Scientist: An arginine on a helix of the molecular chaperone Tir meets both an aromatic ring and an acid from our antibody Fv.

The target is: MTAMQDEEIKSALRLFCEFNGIEVPETIDDDVIAIDVNGVTEIWLSYLDAGELEVYAEIEGIDTDDPGIQRLLLESNFMGMATGSARFAISPVNDKAVLSERWNYERLLAENAPEGLGRFAAMVESWRTEGVALLQSKARGDEEQPGVPENAEIFRL

The starting Fv, numbered sequentially along each chain, is: VH: QVQLVQSGSELKKPGASVKVSCKASGYNFTIHSIHWVRQAPGQGLEWMGWIFPYDGETTYADDFKGRFVFSLDTSVSTAYLQISSLKAEDTAVYYCARANILIDTLDYWGQGTLVTVSS VL: DIVMTQSPLSLPVTPGEPASISCKSSQSLRQPEKQSLLTAWYLQKPGQSPQLLIYWLSSRASGVPDRFSGSGSGTDFTLKISRVEAEDVGVYYCKQSFGSPAFGQGTKLEIK

A model of the two together, with the target as the first chain:
């Protein structure tokens, strides 16, 4: 039963790679598969029981030991406000911040799966670029941060 | 420094077409959607829809399905609004704005492009 | 479709006095907490593009002075200015992004 569902997911991943012109990763027989979205974002897929998988990426530069950051990561998850259908977690293995999303194999086989991975990858890249600064700014109360929107001269005193 | 720079004003006759450009700089163009907002003379802001540069996906407000088309040229980080079969009621300032994917709001705006449609 | 209704539409204020602008959504969606959090406020100064003031109901955008505050719940939202300054003149718009995105009609703040 479990072995048959694992083969079904692996077959789905191979079909996904083939349809999108992605070379099937050497890690496909491991419990974790890495794929590269748009040549920029490395996304990990981890097999789960019952035809599910976790789609995730690590977000470097987040200080996961800071209680203020920990709180803001949890707040970012609330109702999907900053994470959409994904969520932040802190890996107990290496203490890195992780953005992750639960997929079933049917979602991976859906016609719009590439768009879904693209949106997840865009979220990851946004957090890797602007999101770290946002977290640091909010955790500090950001009265010291420079960088004002182009129209910010309206509010300068 | 994020910037959105729009093309200059246009004067058109009814039935013509117009294409407004919105060139983005100072950020990764592919990971934030571009929204279009209309403001008729003396009126408020009207949301038209968005385009997502990462995959080219579009969404149009109901009133803007048909004659209004969003497009992109990612090689020059530029979004476009094309309006076909122009009507006098299309006279307005058209804004592009970046929606920050993390906060889901329009955090940077172009300067606006006045499109005037008159006989 | 959701309609955002602002009041007042015109707001003459004496400098140094407080100001308050109301925005109401025509309907409460199934996720009212998310609807509230996807509410933002914009200011359009005379002759300028709109600019973001408040996102996520109550968070100030970068560079926005702390005299601006946003609040609300359900379908009722409020922007407050604790002490109006001359540079605050312009048209204020609320916007919600949950469901069918919509702007309010605008509130013109003027110095009297």
């Amino acid at each position: 039963m479990t072995a048959m569902q694992d083969e079904e997911i692996k077959s789905a991943l191979r079909l996904f790679c083939e349809f999108n012109g992605i070379e099937v990763p050497e890690t496909i027989d491991d419990d974790v598969i890495a794929i590269d979205v748009n040549g920029v974002t490395e996304i990990w897929l981890s097999y789960l029981d019952a035809g599910e998988l976790e789609v995730y990426a690590e977000i470097e530069g987040i200080d996961t030991d800071d209680p203020g950051i920990q709180r803001l990561l949890l707040e970012s998850n609330f109702m999907g406000m900053a994470t959409g259908s994904a969520r932040f977690a802190i890996s107990p293995v290496n203490d890195k911040a992780v953005l992750s999303e639960r997929w079933n194999y049917e979602r991976l086989l859906a016609e719009n799966a590439p768009e879904g991975l693209g949106r997840f990858a865009a979220m990851v890249e946004s957090w890797r670029t602007e999101g770290v600064a946002l977290l640091q700014s909010k955790a500090r109360g950001d009265e010291e941060q420079p960088g004002v929107p182009e129209n910010a001269e309206i509010f300068r005193l | 420094q994020v910037q959105l720079v729009q093309s200059g004003s246009e004067l058109k006759k009814p039935g013509a077409s117009v294409k407004v450009s919105c060139k983005a700089s100072g950020y990764n163009f592919t990971i934030h959607s571009i929204h279009w907002v209309r403001q008729a003379p003396g009126q408020g802001l009207e949301w038209m829809g968005w385009i997502f540069p990462y995959d080219g996906e579009t969404t149009y407000a109901d009133d803007f399905k048909g004659r209004f088309v969003f497009s992109l040229d990612t090689s020059v980080s530029t979004a476009y609004l094309q309006i076909s079969s122009l009507k006098a009621e299309d006279t307005a300032v058209y804004y592009c704005a970046r929606a920050n994917i993390l906060i889901d709001t329009l955090d940077y705006w172009g300067q606006g492009t006045l499109v005037t449609v008159s006989s | 479709d959701i309609v955002m209704t602002q009041s007042p539409l015109s707001l003459p204020v004496t400098p140094g006095e407080p100001a308050s602008i109301s925005c109401k959504s025509s309907q409460s969606l199934r996720q009212p907490e998310k609807q509230s959090l996807l509410t933002a406020w914009y200011l359009q100064k005379p002759g300028q593009s709109p600019q973001l003031l408040i996102y996520w109901l109550s968070s100030r955008a970068s560079g926005v002075p702390d005299r601006f505050s946003g609040s609300g719940s359900g379908t009722d939202f409020t922007l407050k200015i604790s002490r109006v300054e001359a540079e605050d003149v312009g048209v204020y718009y609320c916007k919600q992004s949950f469901g069918s995105p919509a702007f309010g009609q605008g509130t013109k703040l003027e110095i009297k």

Colleague: That is target R119, held by heavy F52 and E57. All structures and outcomes here are computed predictions, with no assay behind them.

Scientist: The first design combines heavy Y54Q, heavy I101Q and light R30K. Y54 hydrogen-bonds to target N38 and covers G118, A121 and A122, I101 touches A122, and R30 has no regular partner. What happens?

Colleague: It comes out ahead in the prediction and becomes the running best. Q54 keeps the N38 bond, Q101 meets M123 and hydrogen-bonds to S126, and K30 stays free. The Fv shifts, its light framework leaving target F155. The added hydrogen bond may help, though no mutation is isolated.

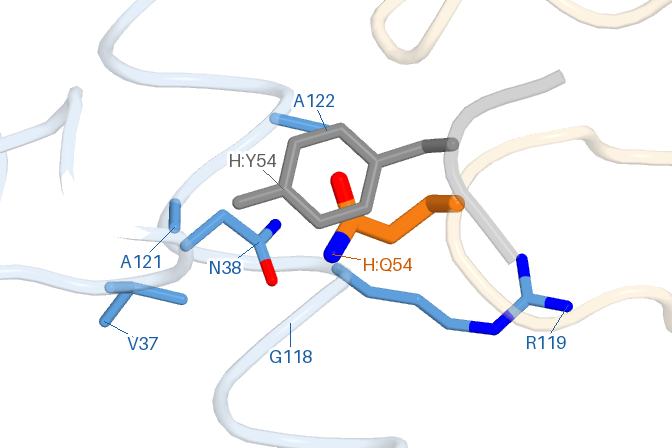
Heavy Y54Q near target N38, G118 and A122, with the old side chain gray, the new orange and the target blue. Here and below, any dashes link polar atoms that lie close in one sampled model; the text counts only contacts that most of the models share.

Scientist: What about heavy Y27F, I31H and E57Y? Y27 grazes target E130, I31 rests on E125 and S126, and E57 pairs with R119.

Colleague: Computed binding goes down sharply, with no reliable pose. Tyrosine cannot replace the salt bridge to R119, which is one possible cause.

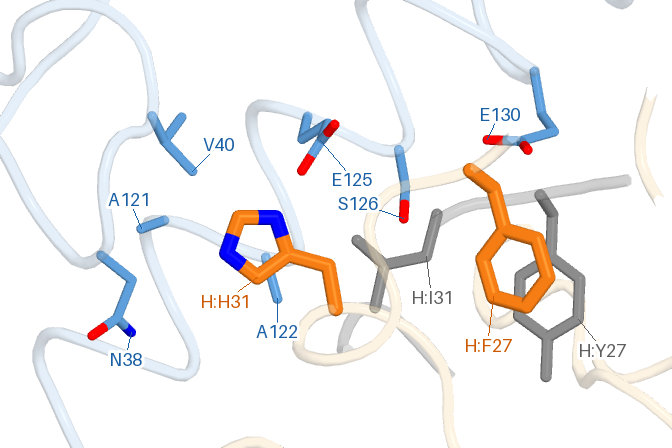
Heavy I31H and Y27F with target E125, S126 and E130.

Scientist: And light L37V, Y55N and S59N? L37 lies against target F78 and M81, while Y55 brushes K138 and S59 brushes L157.

Colleague: The predicted effect is strongly negative, and the Fv cannot be placed confidently. Valine may be too short for that hydrophobic loop, but the asparagines could also matter.

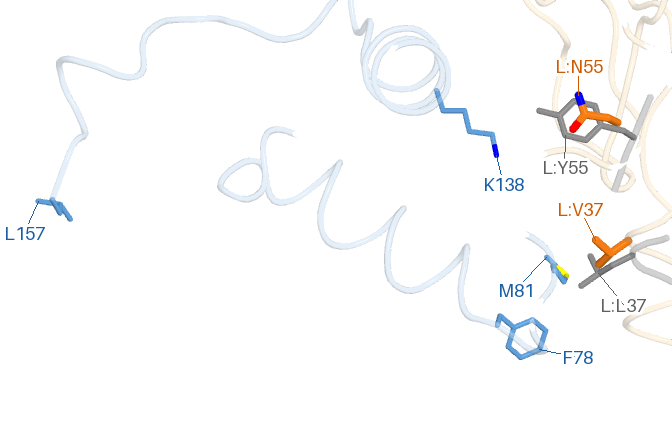
Light L37V and Y55N with target F78, M81 and K138.

Scientist: Take heavy I31N, W50Y and R98N. I31 touches target E125 and S126, W50 has no consistent contact, and R98 forms a salt bridge with E130.

Colleague: That is expected to reduce affinity greatly. The pose is uncertain, though removing the positive charge opposite E130 is a plausible cause.

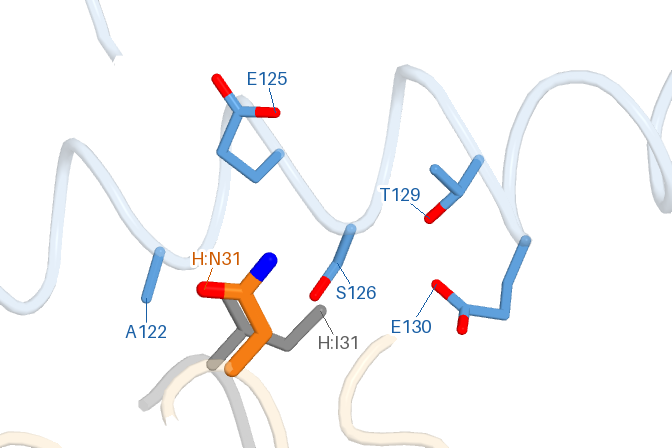
Heavy I31N with target E125, S126 and E130.

Scientist: How does heavy R98T fare with light L38G and S59K? R98 pairs with target E130, L38 covers M81, and S59 skims L157.

Colleague: It comes out far behind in the prediction, without a dependable pose. Threonine cannot balance E130's charge and glycine has no side chain to offer M81, so either might contribute.

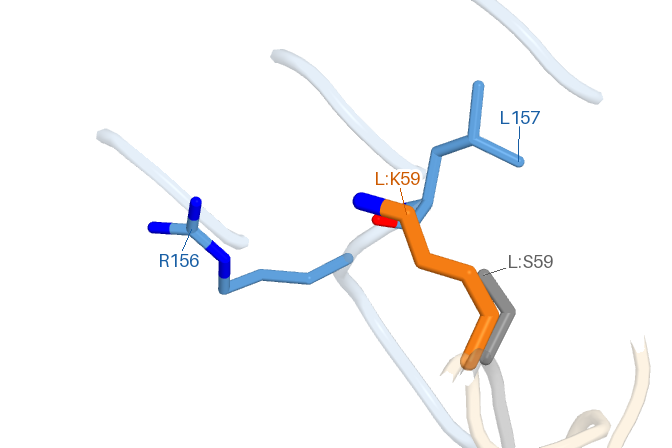
Light S59K, overlaid on the earlier design's pose, near target R156 and L157.

Scientist: Consider heavy F52E and Q54S with light K34P. F52 leans on target R119, and Q54 bonds to N38 and touches G118. K34 contacts M79 and M81, hydrogen-bonding to the M79 backbone.

Colleague: The combination is computed to be unfavorable. In a shifted pose, E52 and S54 find no lasting partners, and P34 touches F78 and M79. Proline cannot donate a hydrogen bond, and an acid near R119 apparently does not guarantee a salt bridge.

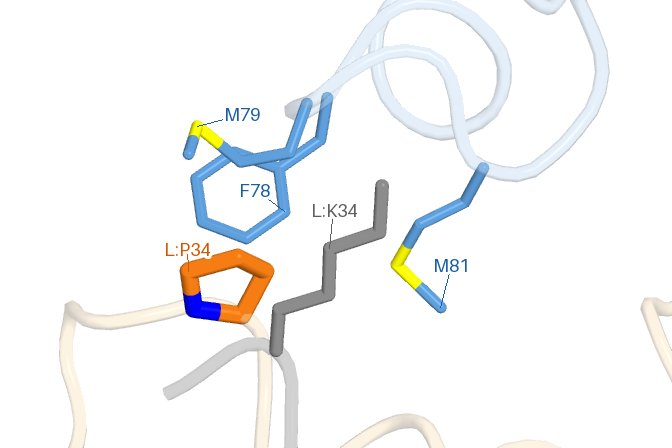
Light K34P with target F78, M79 and M81.

Scientist: What does heavy H32Q do alone? H32 hydrogen-bonds to target E130.

Colleague: Computed binding is essentially unchanged, so the running best stays. Q32 only grazes S126 and E130, heavy Q54 loses its N38 bond, and heavy L102 gains L134. The histidine's bond seems dispensable, or the new packing offsets it.

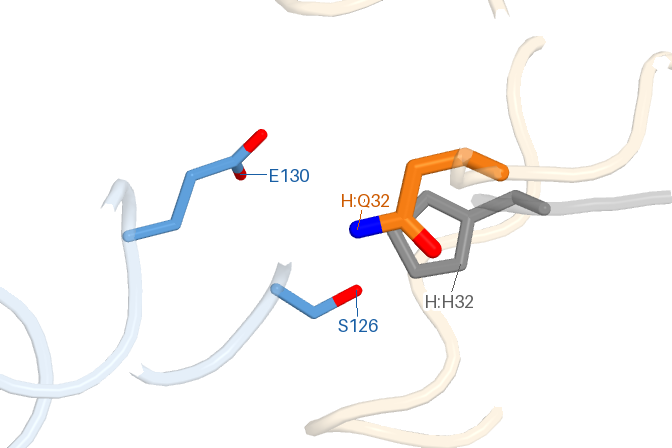
Heavy H32Q with target S126 and E130.

Scientist: Now heavy Y27R and D55N with light R60Y. Y27 brushes target E130, D55 has a salt bridge to R119 in the running best, and R60 lacks a stable contact.

Colleague: The predicted effect is heavily negative, and no trustworthy pose emerges. Neutralizing D55 could weaken the attraction to R119, but the other mutations remain suspects.

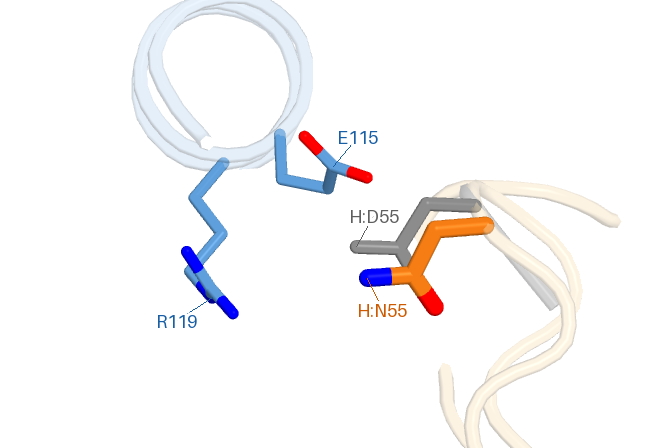
Heavy D55N with target E115 and R119.

Scientist: And light S59D by itself? The serine just skims target L157.

Colleague: It is expected to enhance affinity and joins the running best. D59 forms a salt bridge with K138, the pose adjusts, and heavy L102 reaches L134. Giving that lysine a complementary charge is the likely reason.

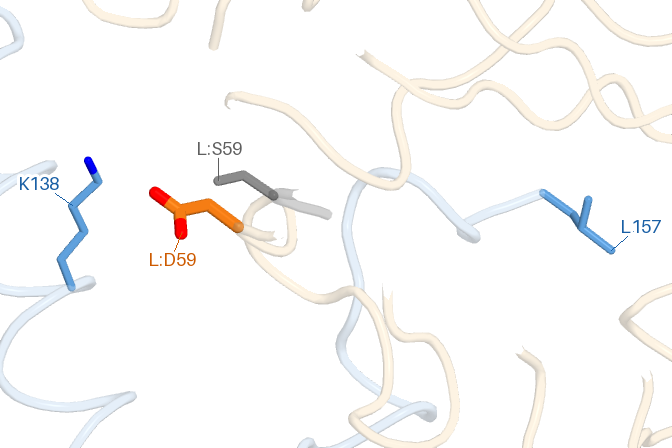
Light S59D with target K138 and L157.

Scientist: What about heavy I31L? I31 sits against target E125 and S126, and its backbone now hydrogen-bonds to S126.

Colleague: Computed binding goes down. L31 touches A122 and E125 but leaves S126, and heavy L102 loses L134. Leucine branches farther from the backbone than isoleucine, and that shape may fit this helix less well.

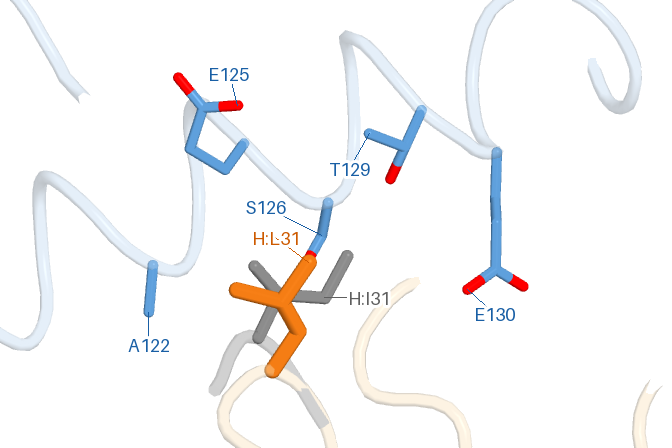
Heavy I31L with target A122, E125 and S126.

Scientist: Suppose heavy I31L comes with heavy Y27P and light E33L. I31 has those same contacts, Y27 grazes target E130, and E33 rests on F78.

Colleague: This design is computed to be very unfavorable. L31 again leaves S126, P27 has no regular partner, and L33 keeps F78. The pose moves and heavy L102 loses E130. Proline might distort the heavy loop, adding to leucine's cost.

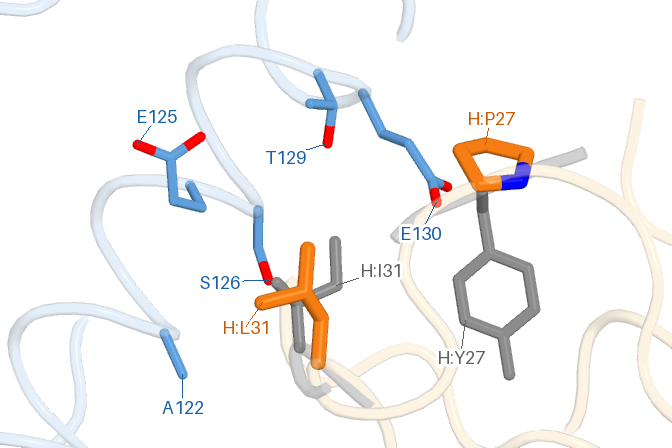
Heavy I31L and Y27P with target E125, S126 and E130.

Scientist: How about heavy Q54N? Q54 currently lies against target G118 and A122.

Colleague: The prediction is about level, so glutamine stays. N54 leaves A122 but touches G118 and hydrogen-bonds to its backbone. Either amide seems to suit the space beside this glycine.

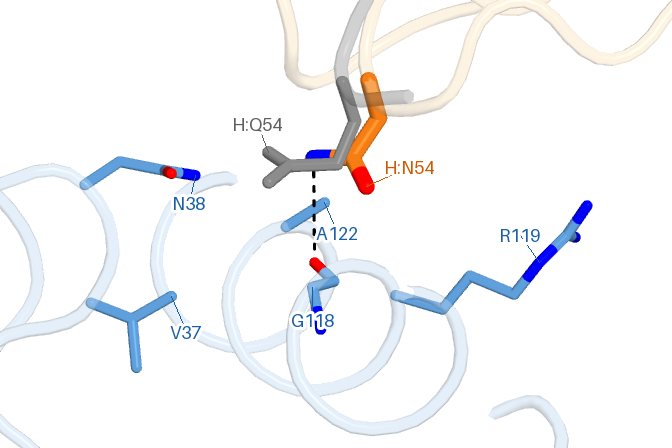
Heavy Q54N with target N38, G118 and A122.

Scientist: Then heavy F52V, D55S and L102M? F52 and D55 both engage target R119, while L102 nestles among S126, W127, E130 and L134.

Colleague: The predicted effect is neutral, and the running best stands. V52 and S55 let go of R119, S55 just brushing E115. In the shifted pose, heavy Q54 meets R119, and M102 keeps leucine's contacts while adding G131. Those gains may compensate, or F52 and D55 may contribute little.

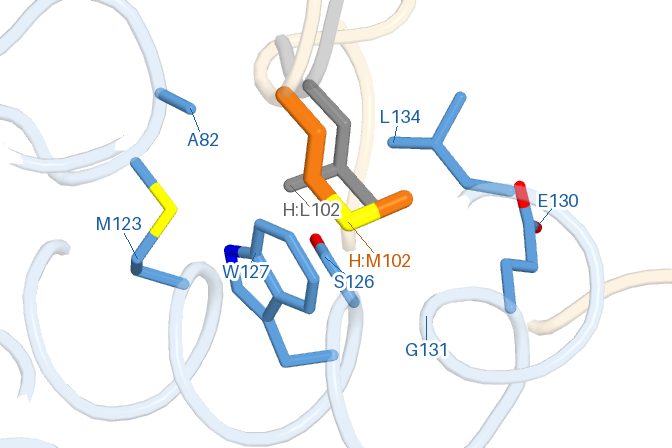
Heavy L102M with target S126, W127, G131 and L134.

Scientist: What of heavy N28L and F52Y with light L38Y? N28 grazes target V40 and E125, F52 touches R119, and L38 touches M81.

Colleague: It comes out behind in the prediction. L28 settles on E125 and both tyrosines keep their partners, but the pose shifts. Heavy I31 loses its S126 bond, and light K34 loses M81 and its M79 bond. The bulkier Y38 may crowd that target loop.

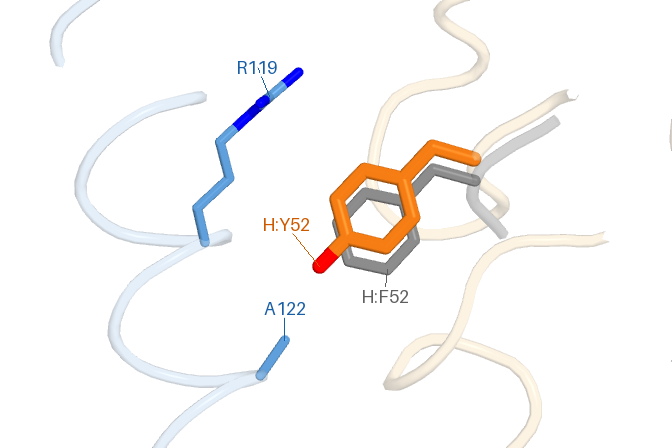
Heavy F52Y with target R119 and A122.

Scientist: And heavy T30L, I31V and S33E? T30 skims target A122, I31 contacts E125 and S126, and S33 has no consistent partner.

Colleague: Computed binding goes up, and all three enter the running best. Heavy E33 pairs with R119, V31 touches A122 and E125, and L30 brushes N38. As the pose shifts, heavy Q54 bonds to the G118 backbone, heavy D55 releases R119, and heavy H32 and L102 leave E130. The new salt bridge may help, though it isn't isolated. V31 gives up the S126 bond just as leucine does, so that bond seems optional.

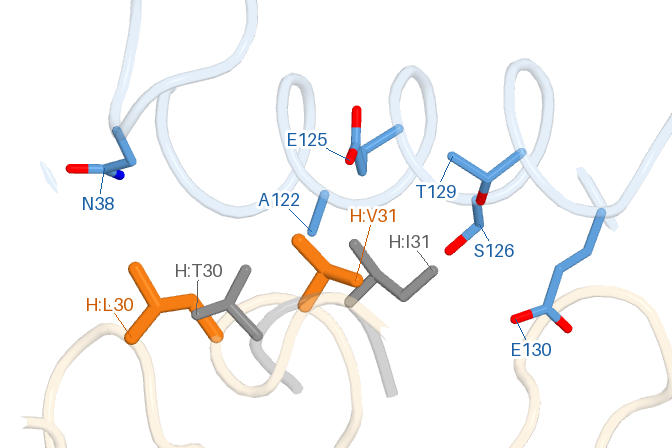
Heavy I31V and T30L with target N38, A122 and E125.

Scientist: What happens with heavy Y27W, F52L and L102F? Y27 grazes target E130, F52 leans on R119, and L102 contacts S126, W127 and L134.

Colleague: The predicted effect is strongly negative. W27 still just brushes E130, L52 leaves R119, and F102 trades L134 for E130 and G131. Heavy H32 and D55 regain their bonds, but heavy E33 and Q54 lose theirs. A rigid ring at 102 may fit poorly where flexible methionine is accommodated, although the other mutations cloud that inference.

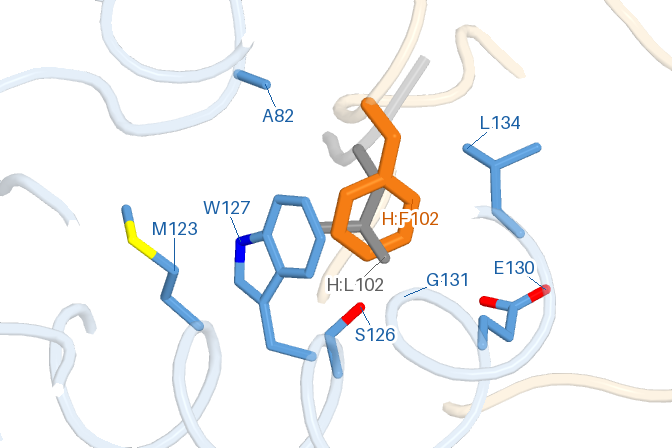
Heavy L102F with target W127, E130, G131 and L134.

Scientist: Which design is best overall?

Colleague: The one carrying heavy T30L, I31V, S33E, Y54Q and I101Q with light R30K and S59D. It comes out far ahead of the start in the prediction, with a confidently modelled interface.

Its sequence is: VH: QVQLVQSGSELKKPGASVKVSCKASGYNFLVHEIHWVRQAPGQGLEWMGWIFPQDGETTYADDFKGRFVFSLDTSVSTAYLQISSLKAEDTAVYYCARANQLIDTLDYWGQGTLVTVSS VL: DIVMTQSPLSLPVTPGEPASISCKSSQSLKQPEKQSLLTAWYLQKPGQSPQLLIYWLSDRASGVPDRFSGSGSGTDFTLKISRVEAEDVGVYYCKQSFGSPAFGQGTKLEIK

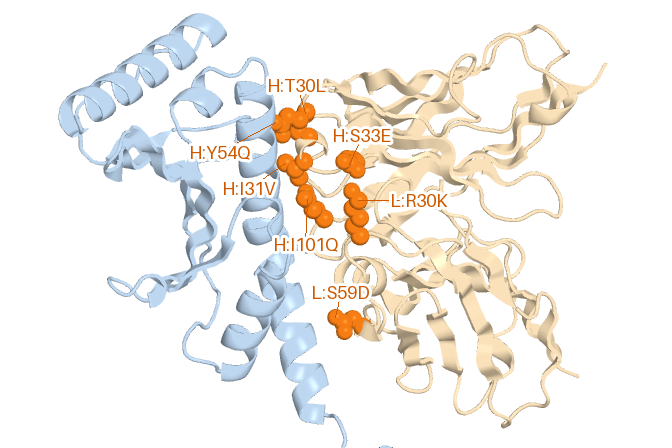
The final complex, with the target pale blue, the binder pale orange and side chains differing from the start as orange spheres.

Scientist: So what does this target want from a binder?

Colleague: The predictions favor complementary charges along its helices: acids at heavy 33 and 57 for target R119, arginine at heavy 98 for E130, and aspartate at light 59 for K138. That aspartate is the only gain traced to a single mutation.

They also favor an amide at heavy 54 beside target N38 and G118, valine or isoleucine at heavy 31 against E125, and leucine or perhaps methionine at heavy 102 against W127 and L134. At the target's F78, M79 and M81 loop, they favor keeping light L37 and L38 for hydrophobic packing and light K34 for its hydrogen bond.

Avoid leucine at heavy 31. Be wary, too, of removing heavy E57 or R98, putting a ring at heavy 102, or changing the light residues on that loop, although those warnings rest on combined mutations.